# Substitutions in a minibinder against MraZ

The target is the transcriptional regulator MraZ from Opitutaceae.

Target sequence: MTPQGTAVYSGEYRHALDDKNRLTIPSPWRTPAAIGVSFLAVPQHDDEGNRFIAVLTPAKVASIHAKSDQIPISNVKGRQALARFFSKSKDFSYDKQGRAAISPDHCEHAGITRDAVLVGSMDNFFIYSPETWARISKPEADDNSVLAQLGI

Starting binder sequence: SQEEEQLEYYANVLREDYRKFLSRVRRVLESEGGGEEKARRIERLTTSFLKFAAIILGLMLPVLRKMERERQ

Co-folded model of the target and the binder:
Amino acid sequence: MTPQGTAVYSGEYRHALDDKNRLTIPSPWRTPAAIGVSFLAVPQHDDEGNRFIAVLTPAKVASIHAKSDQIPISNVKGRQALARFFSKSKDFSYDKQGRAAISPDHCEHAGITRDAVLVGSMDNFFIYSPETWARISKPEADDNSVLAQLGI
Amino acid sequence: SQEEEQLEYYANVLREDYRKFLSRVRRVLESEGGGEEKARRIERLTTSFLKFAAIILGLMLPVLRKMERERQ
């Protein structure tokens, strides 16, 4: 049992897909207890239309699920947005060697052909094509202001 | 076994959320306000925790069933 309890996803890692469309999950993000555990890979885009894959922990999925029960039946727009959020999601798990398959549909969505960049976001991580990450990885002048608005 | 480790993974998820739940309840009890308001806030926290816990426990069930089948 690890003393940390909860994985923290930080850092940036580059890996090539193997011939079975598998990525190596960074060793700092792995624990023996999580081998074969079902994470959720969700195709996403940001406000500028940059496309990527979000890999959500079981805890994050459970949190989203618990909050979704609070969406009123009358909020059709909200329920449809949630349905679209999960409609293209796929199971994501790594084996004892730390390898996890990415579906061809998710590779096409994110523009991943051979190489991928895995980027930690503390309680989740993202998978980008190298080209996409190169476009968005530059710090922005208002970063500190945005983080302050989040209470950080 | 792998299944035992997976169960421990989910158990740790529950344990950590329970710790957060207790911390939030403590903050409500220490905050300003009337008892009725505090009771409503604690009720909402409890409902949220129980929903989360039920979902995580549901993820553990297939693992437990797999262990039982392999034992038989």

All structures and binding changes described here are predictions of a computational model, not experimental observations.

## 1. Y9H and F52A

The first mutant combines Y9H and F52A in the binder and is predicted to bind far more weakly than its parent, the best design so far, which here is the starting sequence.

In the parent, Y9 on binder helix 1 lies against target A33, A34, V37 and P58, while F52 on helix 2 covers target A59, A62 and S63. The mutant cannot be placed reliably on the target. Shrinking both aromatic side chains probably removes too much nonpolar packing, although their separate effects are unresolved. Neither substitution is kept.

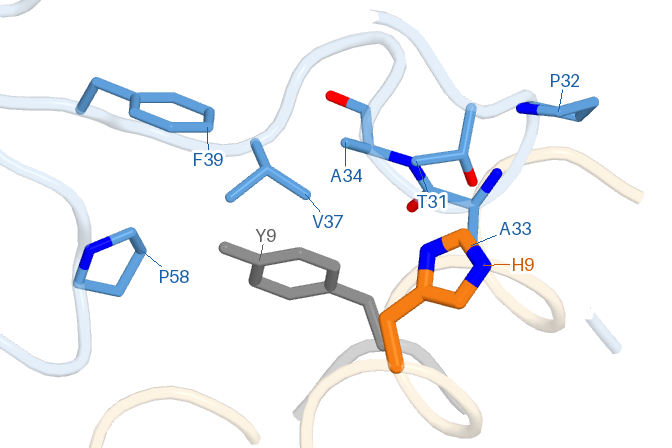
Y9H overlaid on the parent's pose near target A33, A34, V37 and P58, with the old side chain gray, the new one orange and target residues blue. In every panel, a dashed line is a polar contact in that particular model; a bond that most other predictions lack is treated as absent in the text.

## 2. E8R

E8R, on binder helix 1, leaves predicted binding about the same. Neither glutamate nor arginine makes a lasting contact with the target, which may explain why even a reversal of charge matters so little here. The parent retains E8.

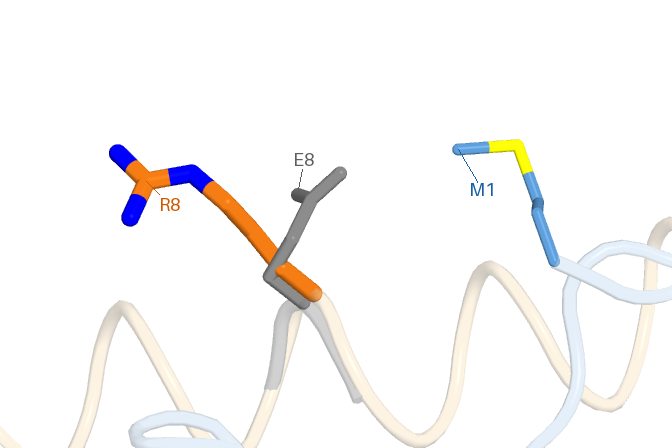
E8R in the binder, shown with target M1.

## 3. Q6W and Y10M

Together, Q6W and Y10M are strongly disfavored by the calculation. Both sit on binder helix 1, where Q6 hydrogen-bonds to the backbone of target I35 and touches V37, and Y10 rests on target V37 and P58.

No dependable binding arrangement emerges for the mutant. A bulky tryptophan is unlikely to reproduce the hydrogen-bond geometry of glutamine, and methionine lacks the flat face of tyrosine. Either change could be responsible, and both are discarded.

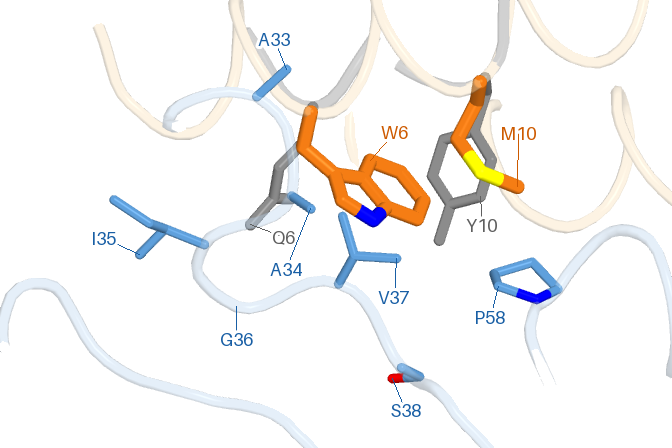
Q6W and Y10M overlaid on the parent's pose, with target I35, V37 and P58.

## 4. V13I

The substitution V13I is predicted to stabilize the complex. At this site on binder helix 1, valine and isoleucine both contact A59 in a target helix. Isoleucine keeps the branched, nonpolar character of valine and adds a carbon, so it may fill the space beside the small alanine more completely. This mutant becomes the parent.

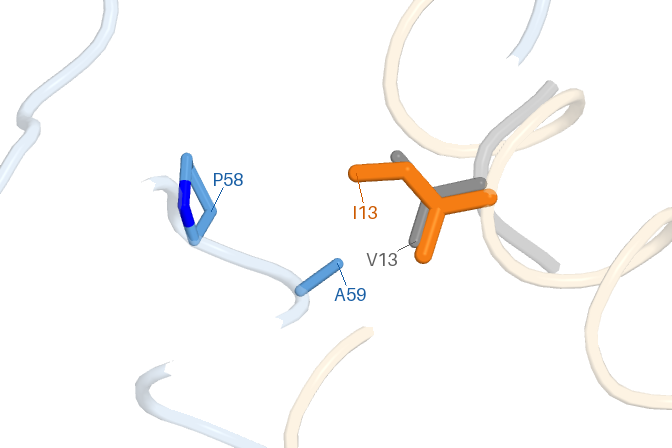
V13I beside target P58 and A59.

## 5. Q6L

With Q6L alone, the binder is predicted to bind much more weakly, and the model no longer settles on a convincing pose. Leucine is close to glutamine in size and could in principle still touch target V37, but its side chain cannot hydrogen-bond to the backbone of target I35. This suggests that the amide of binder Q6 anchors helix 1 to the target loop, a reading that also fits the earlier mutant containing Q6W. Q6 stays.

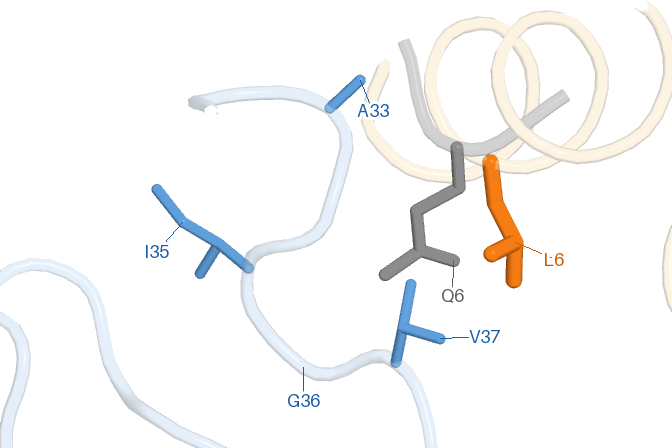
Q6L with target A33, I35, G36 and V37.

## 6. E5L

E5L, on binder helix 1, is favored by the calculation. The glutamate touches only target A33, whereas leucine reaches both P32 and A33. These helical target residues have nonpolar side chains, which plausibly suit a hydrocarbon better than a carboxylate that is costly to remove from water. L5 joins I13 in the parent.

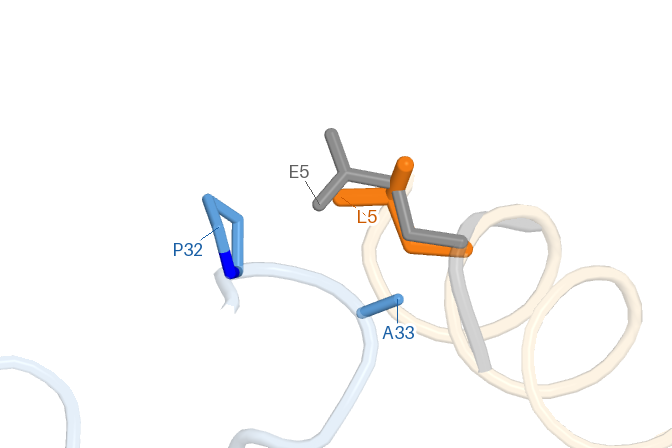
E5L next to target P32 and A33.

## 7. E16N

The E16N mutant is about level with the parent by the score. E16, on binder helix 1, only grazes G5 and T6 in a target loop. Asparagine forms a hydrogen bond to target T6, and elsewhere binder K51 gains a salt bridge with target D69. These polar interactions bring no clear benefit, perhaps because they replace similar interactions with water. The parent is unchanged.

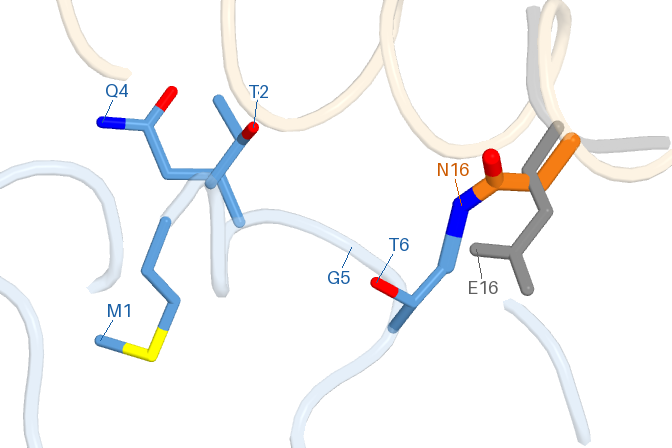
E16N near target Q4, G5 and T6.

## 8. E16D

At the same binder position, E16D has essentially no effect on the predicted stability of the complex. Aspartate keeps the negative charge on a shorter side chain and, like asparagine, hydrogen-bonds to target T6. Neither the charge nor this bond appears to count for much, and E16 is retained.

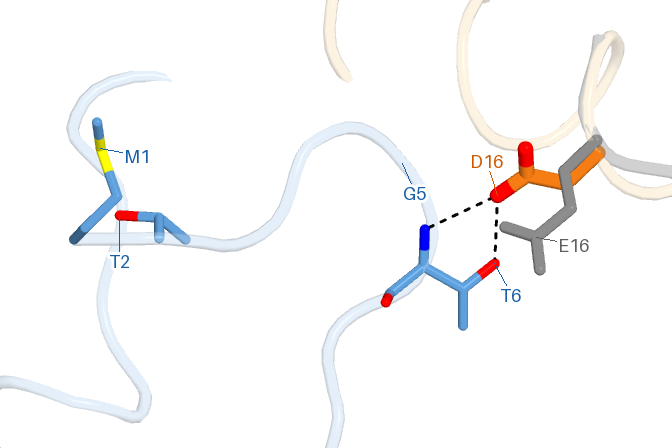
E16D near target M1, T2, G5 and T6.

## 9. Y9K

Y9K is predicted to destabilize the complex severely. The binder's tyrosine ring spans a nonpolar patch formed by target A33, A34, V37 and P58, and with lysine the placement of the binder becomes uncertain. A narrow, flexible, charged side chain is probably a poor cover for that surface. Unlike the first mutant, this one isolates position 9 and shows that it matters to the prediction in its own right. The parent keeps Y9.

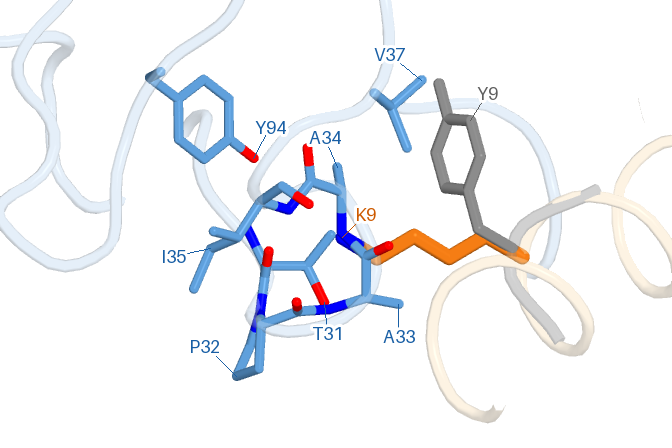
Y9K overlaid on the parent's pose, with target P32, A33, A34 and V37.

## 10. F21Y

The calculation is indifferent to little that touches a key site, yet residues farther along the helix also shape a binder. F21Y is neither favored nor disfavored. This position on binder helix 1 has no persistent target contact with or without the hydroxyl. The salt bridge between binder K51 and target D69 appears again, still without a clear gain. F21 remains.

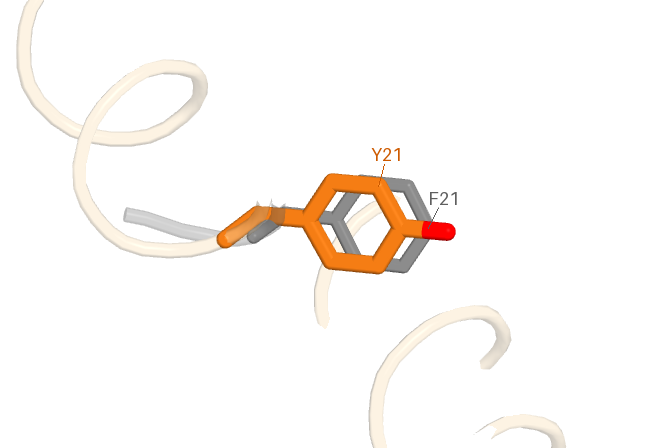
F21Y in the binder, with no target residue close enough to be drawn.

## 11. L5M

The L5M mutant is predicted to bind about as tightly as the parent. Methionine meets the same target residues as leucine, P32 and A33. Taken with E5L, this suggests that the site rewards a fairly large nonpolar side chain without demanding an exact shape. Leucine is carried forward.

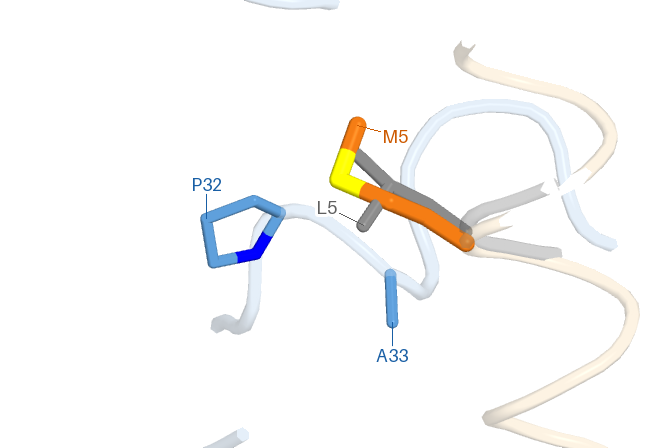
L5M beside target P32 and A33.

## 12. R19E and F52T

Pairing R19E with F52T gives a mutant that is inferior by the score. Position 19, on binder helix 1, has no stable target contact in either form. On helix 2, F52 covers target A59, A62 and S63, but threonine reaches only A62. Binder I56 also loses its contact with target A62, while binder E16 settles against target T6.

Reduced coverage of the target helix is the likeliest cause, although an effect of the charge reversal cannot be excluded. Both substitutions are dropped.

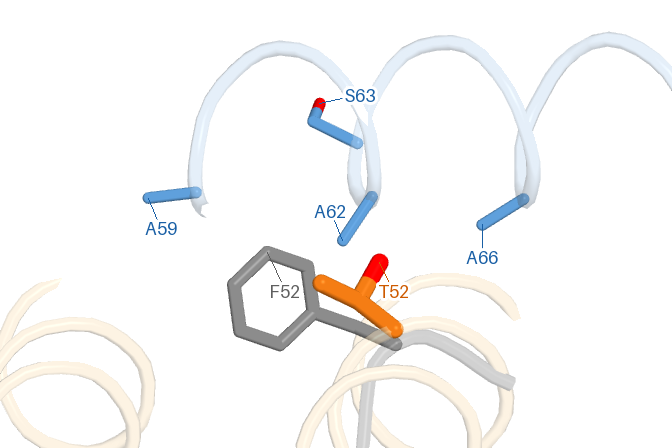
F52T with target A59, A62, S63 and A66.

## 13. K51R

K51R, on binder helix 2, makes little difference to predicted binding. Lysine and arginine both lie against target A66 and D69. Each offers a long side chain with a positive tip near the acidic D69, so they appear interchangeable here. The parent keeps K51.

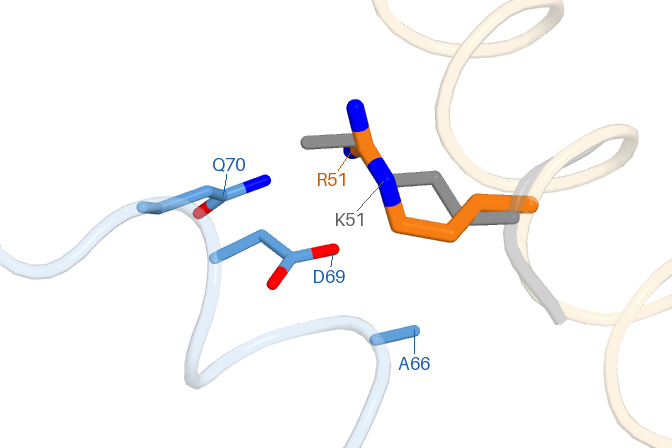
K51R alongside target A66, D69 and Q70.

## 14. I56V

Shortening a side chain on binder helix 2 through I56V leaves the design roughly equal by the score. Isoleucine sits against target A62, which valine only brushes, and binder K51 loses its contact with target A66. Evidently the model tolerates some loosening of this packing, but I56 stays in the parent.

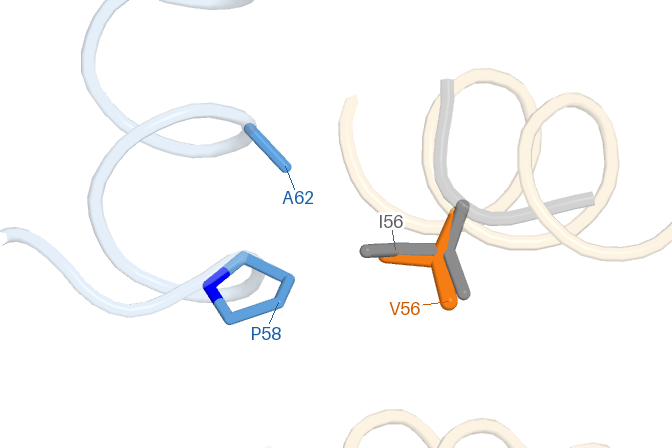
I56V near target P58 and A62.

## 15. I55H

The I55H mutant is predicted to bind more tightly. On binder helix 2, isoleucine contacts target A62, H65 and A66. Histidine keeps A62 and H65, exchanges A66 for V61, and forms a hydrogen bond to target H65. Its ring can pack and hydrogen-bond at once, which plausibly suits this partly polar stretch of the target helix.

The salt bridge from binder K51 to target D69 also forms, but its presence in earlier neutral mutants makes it a less likely explanation. H55 enters the parent.

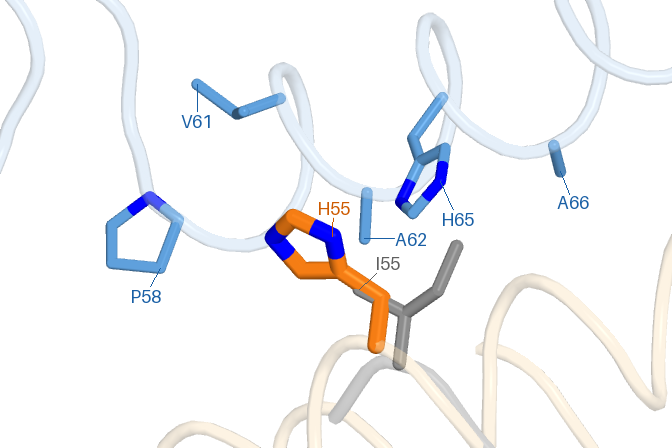
I55H with target V61, A62, H65 and A66.

## 16. R44Y and I56W

R44Y and I56W, both on binder helix 2, are together predicted to destabilize the complex greatly. In the parent, R44 has no sustained target contact and I56 rests on target A62. The mutant has no trustworthy docked structure. Since the smaller valine is tolerated at position 56, crowding by tryptophan is a reasonable guess, but R44Y may contribute as well. Neither is adopted.

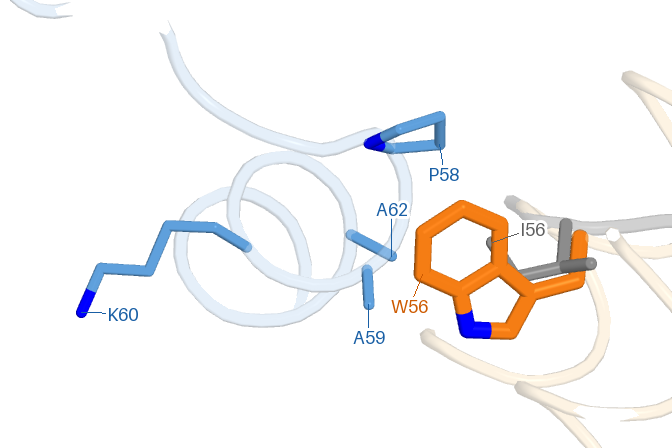
I56W overlaid on the parent's pose, with target P58, A59, K60 and A62.

## 17. Q2L

Q2L, near the start of binder helix 1, is disfavored by the calculation. Glutamine hydrogen-bonds to the backbone of target P32 and I35 and also lies against I35. Leucine preserves that packing but loses the hydrogen bonds, which probably accounts for the penalty. The pattern resembles Q6L, though it is less severe, and Q2 is retained.

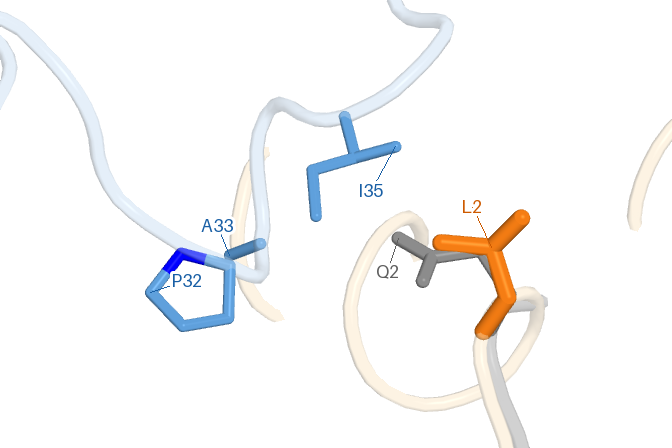
Q2L beside target P32, A33 and I35.

## 18. D17E and S48I

The mutant carrying D17E and S48I is superior by the score. Position 17, on binder helix 1, makes no regular target contact before or after. On helix 2, S48 skims target A66 and Q70, and isoleucine only skims A66.

The contacts do not explain the gain. Both new residues generally suit a helix better than those they replace, but neither can be credited alone. Both pass into the parent.

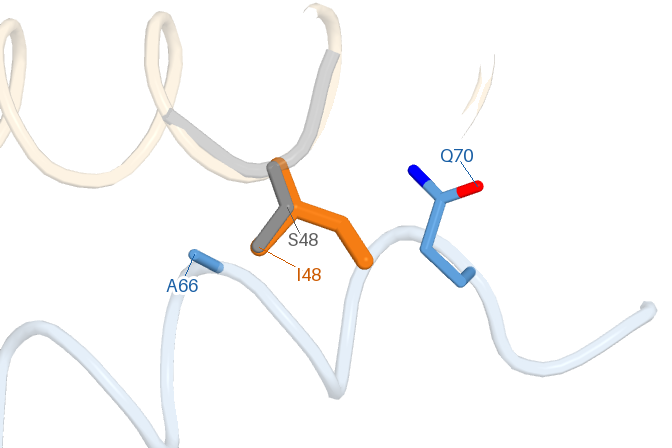
S48I near target A66 and Q70.

## 19. E16N

Repeated in the current parent, E16N again leaves predicted binding about the same. Binder E16 now rests against target G5, whereas asparagine hydrogen-bonds to target T6 and to the backbone of target Q4. As before, polar contacts with this loop bring no clear advantage, and the substitution is not kept.

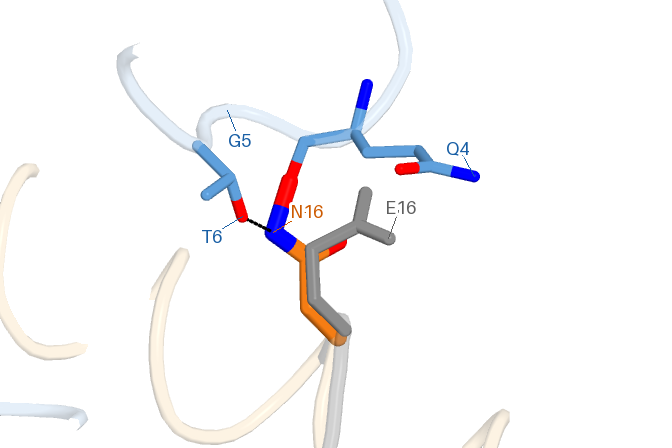
E16N with target Q4, G5 and T6.

## The final design

The best design carries E5L, V13I, D17E, S48I and I55H. It is predicted to bind far more tightly than the starting binder, and its interface is modelled with confidence.

Final binder sequence: SQEELQLEYYANILREEYRKFLSRVRRVLESEGGGEEKARRIERLTTIFLKFAAHILGLMLPVLRKMERERQ

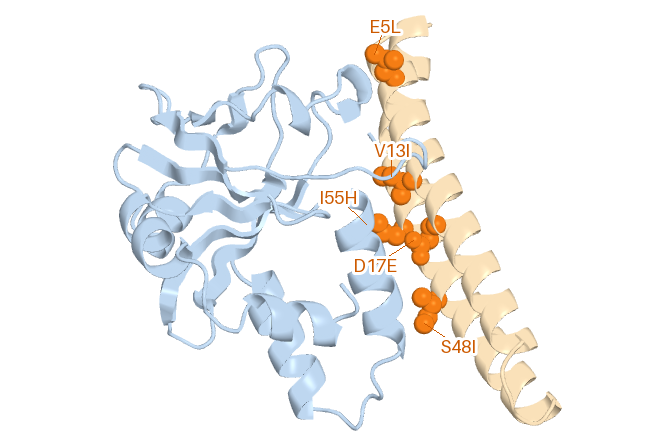
The whole final complex, with the target pale blue, the binder pale orange and side chains that differ from the start as orange spheres.

## What MraZ wants from a binder

On binder helix 1, the predictions favor glutamines at positions 2 and 6, whose amides bond to the target backbone around I35, accompanied by nonpolar packing. Binder Y9 covers target A33, A34, V37 and P58. Y10 shares part of that patch, though it is never changed alone. Leucine or methionine at binder position 5 suits target P32 and A33, and isoleucine at position 13 suits target A59.

On binder helix 2, the predictions favor histidine at position 55, where it packs and hydrogen-bonds against target H65, and apparently a broad aromatic side chain at position 52. Lysine or arginine serves at position 51, and isoleucine or valine at 56. Binder E17 and I48 are favored as a pair, for uncertain reasons.

The calculations argue against replacing either anchoring glutamine with leucine or putting lysine at binder position 9. Less directly, the double mutants warn against shrinking F52 or placing tryptophan at position 56. Extra hydrogen bonds from binder position 16 earn no clear predicted gain, so the location of a polar contact appears to matter more than its mere presence.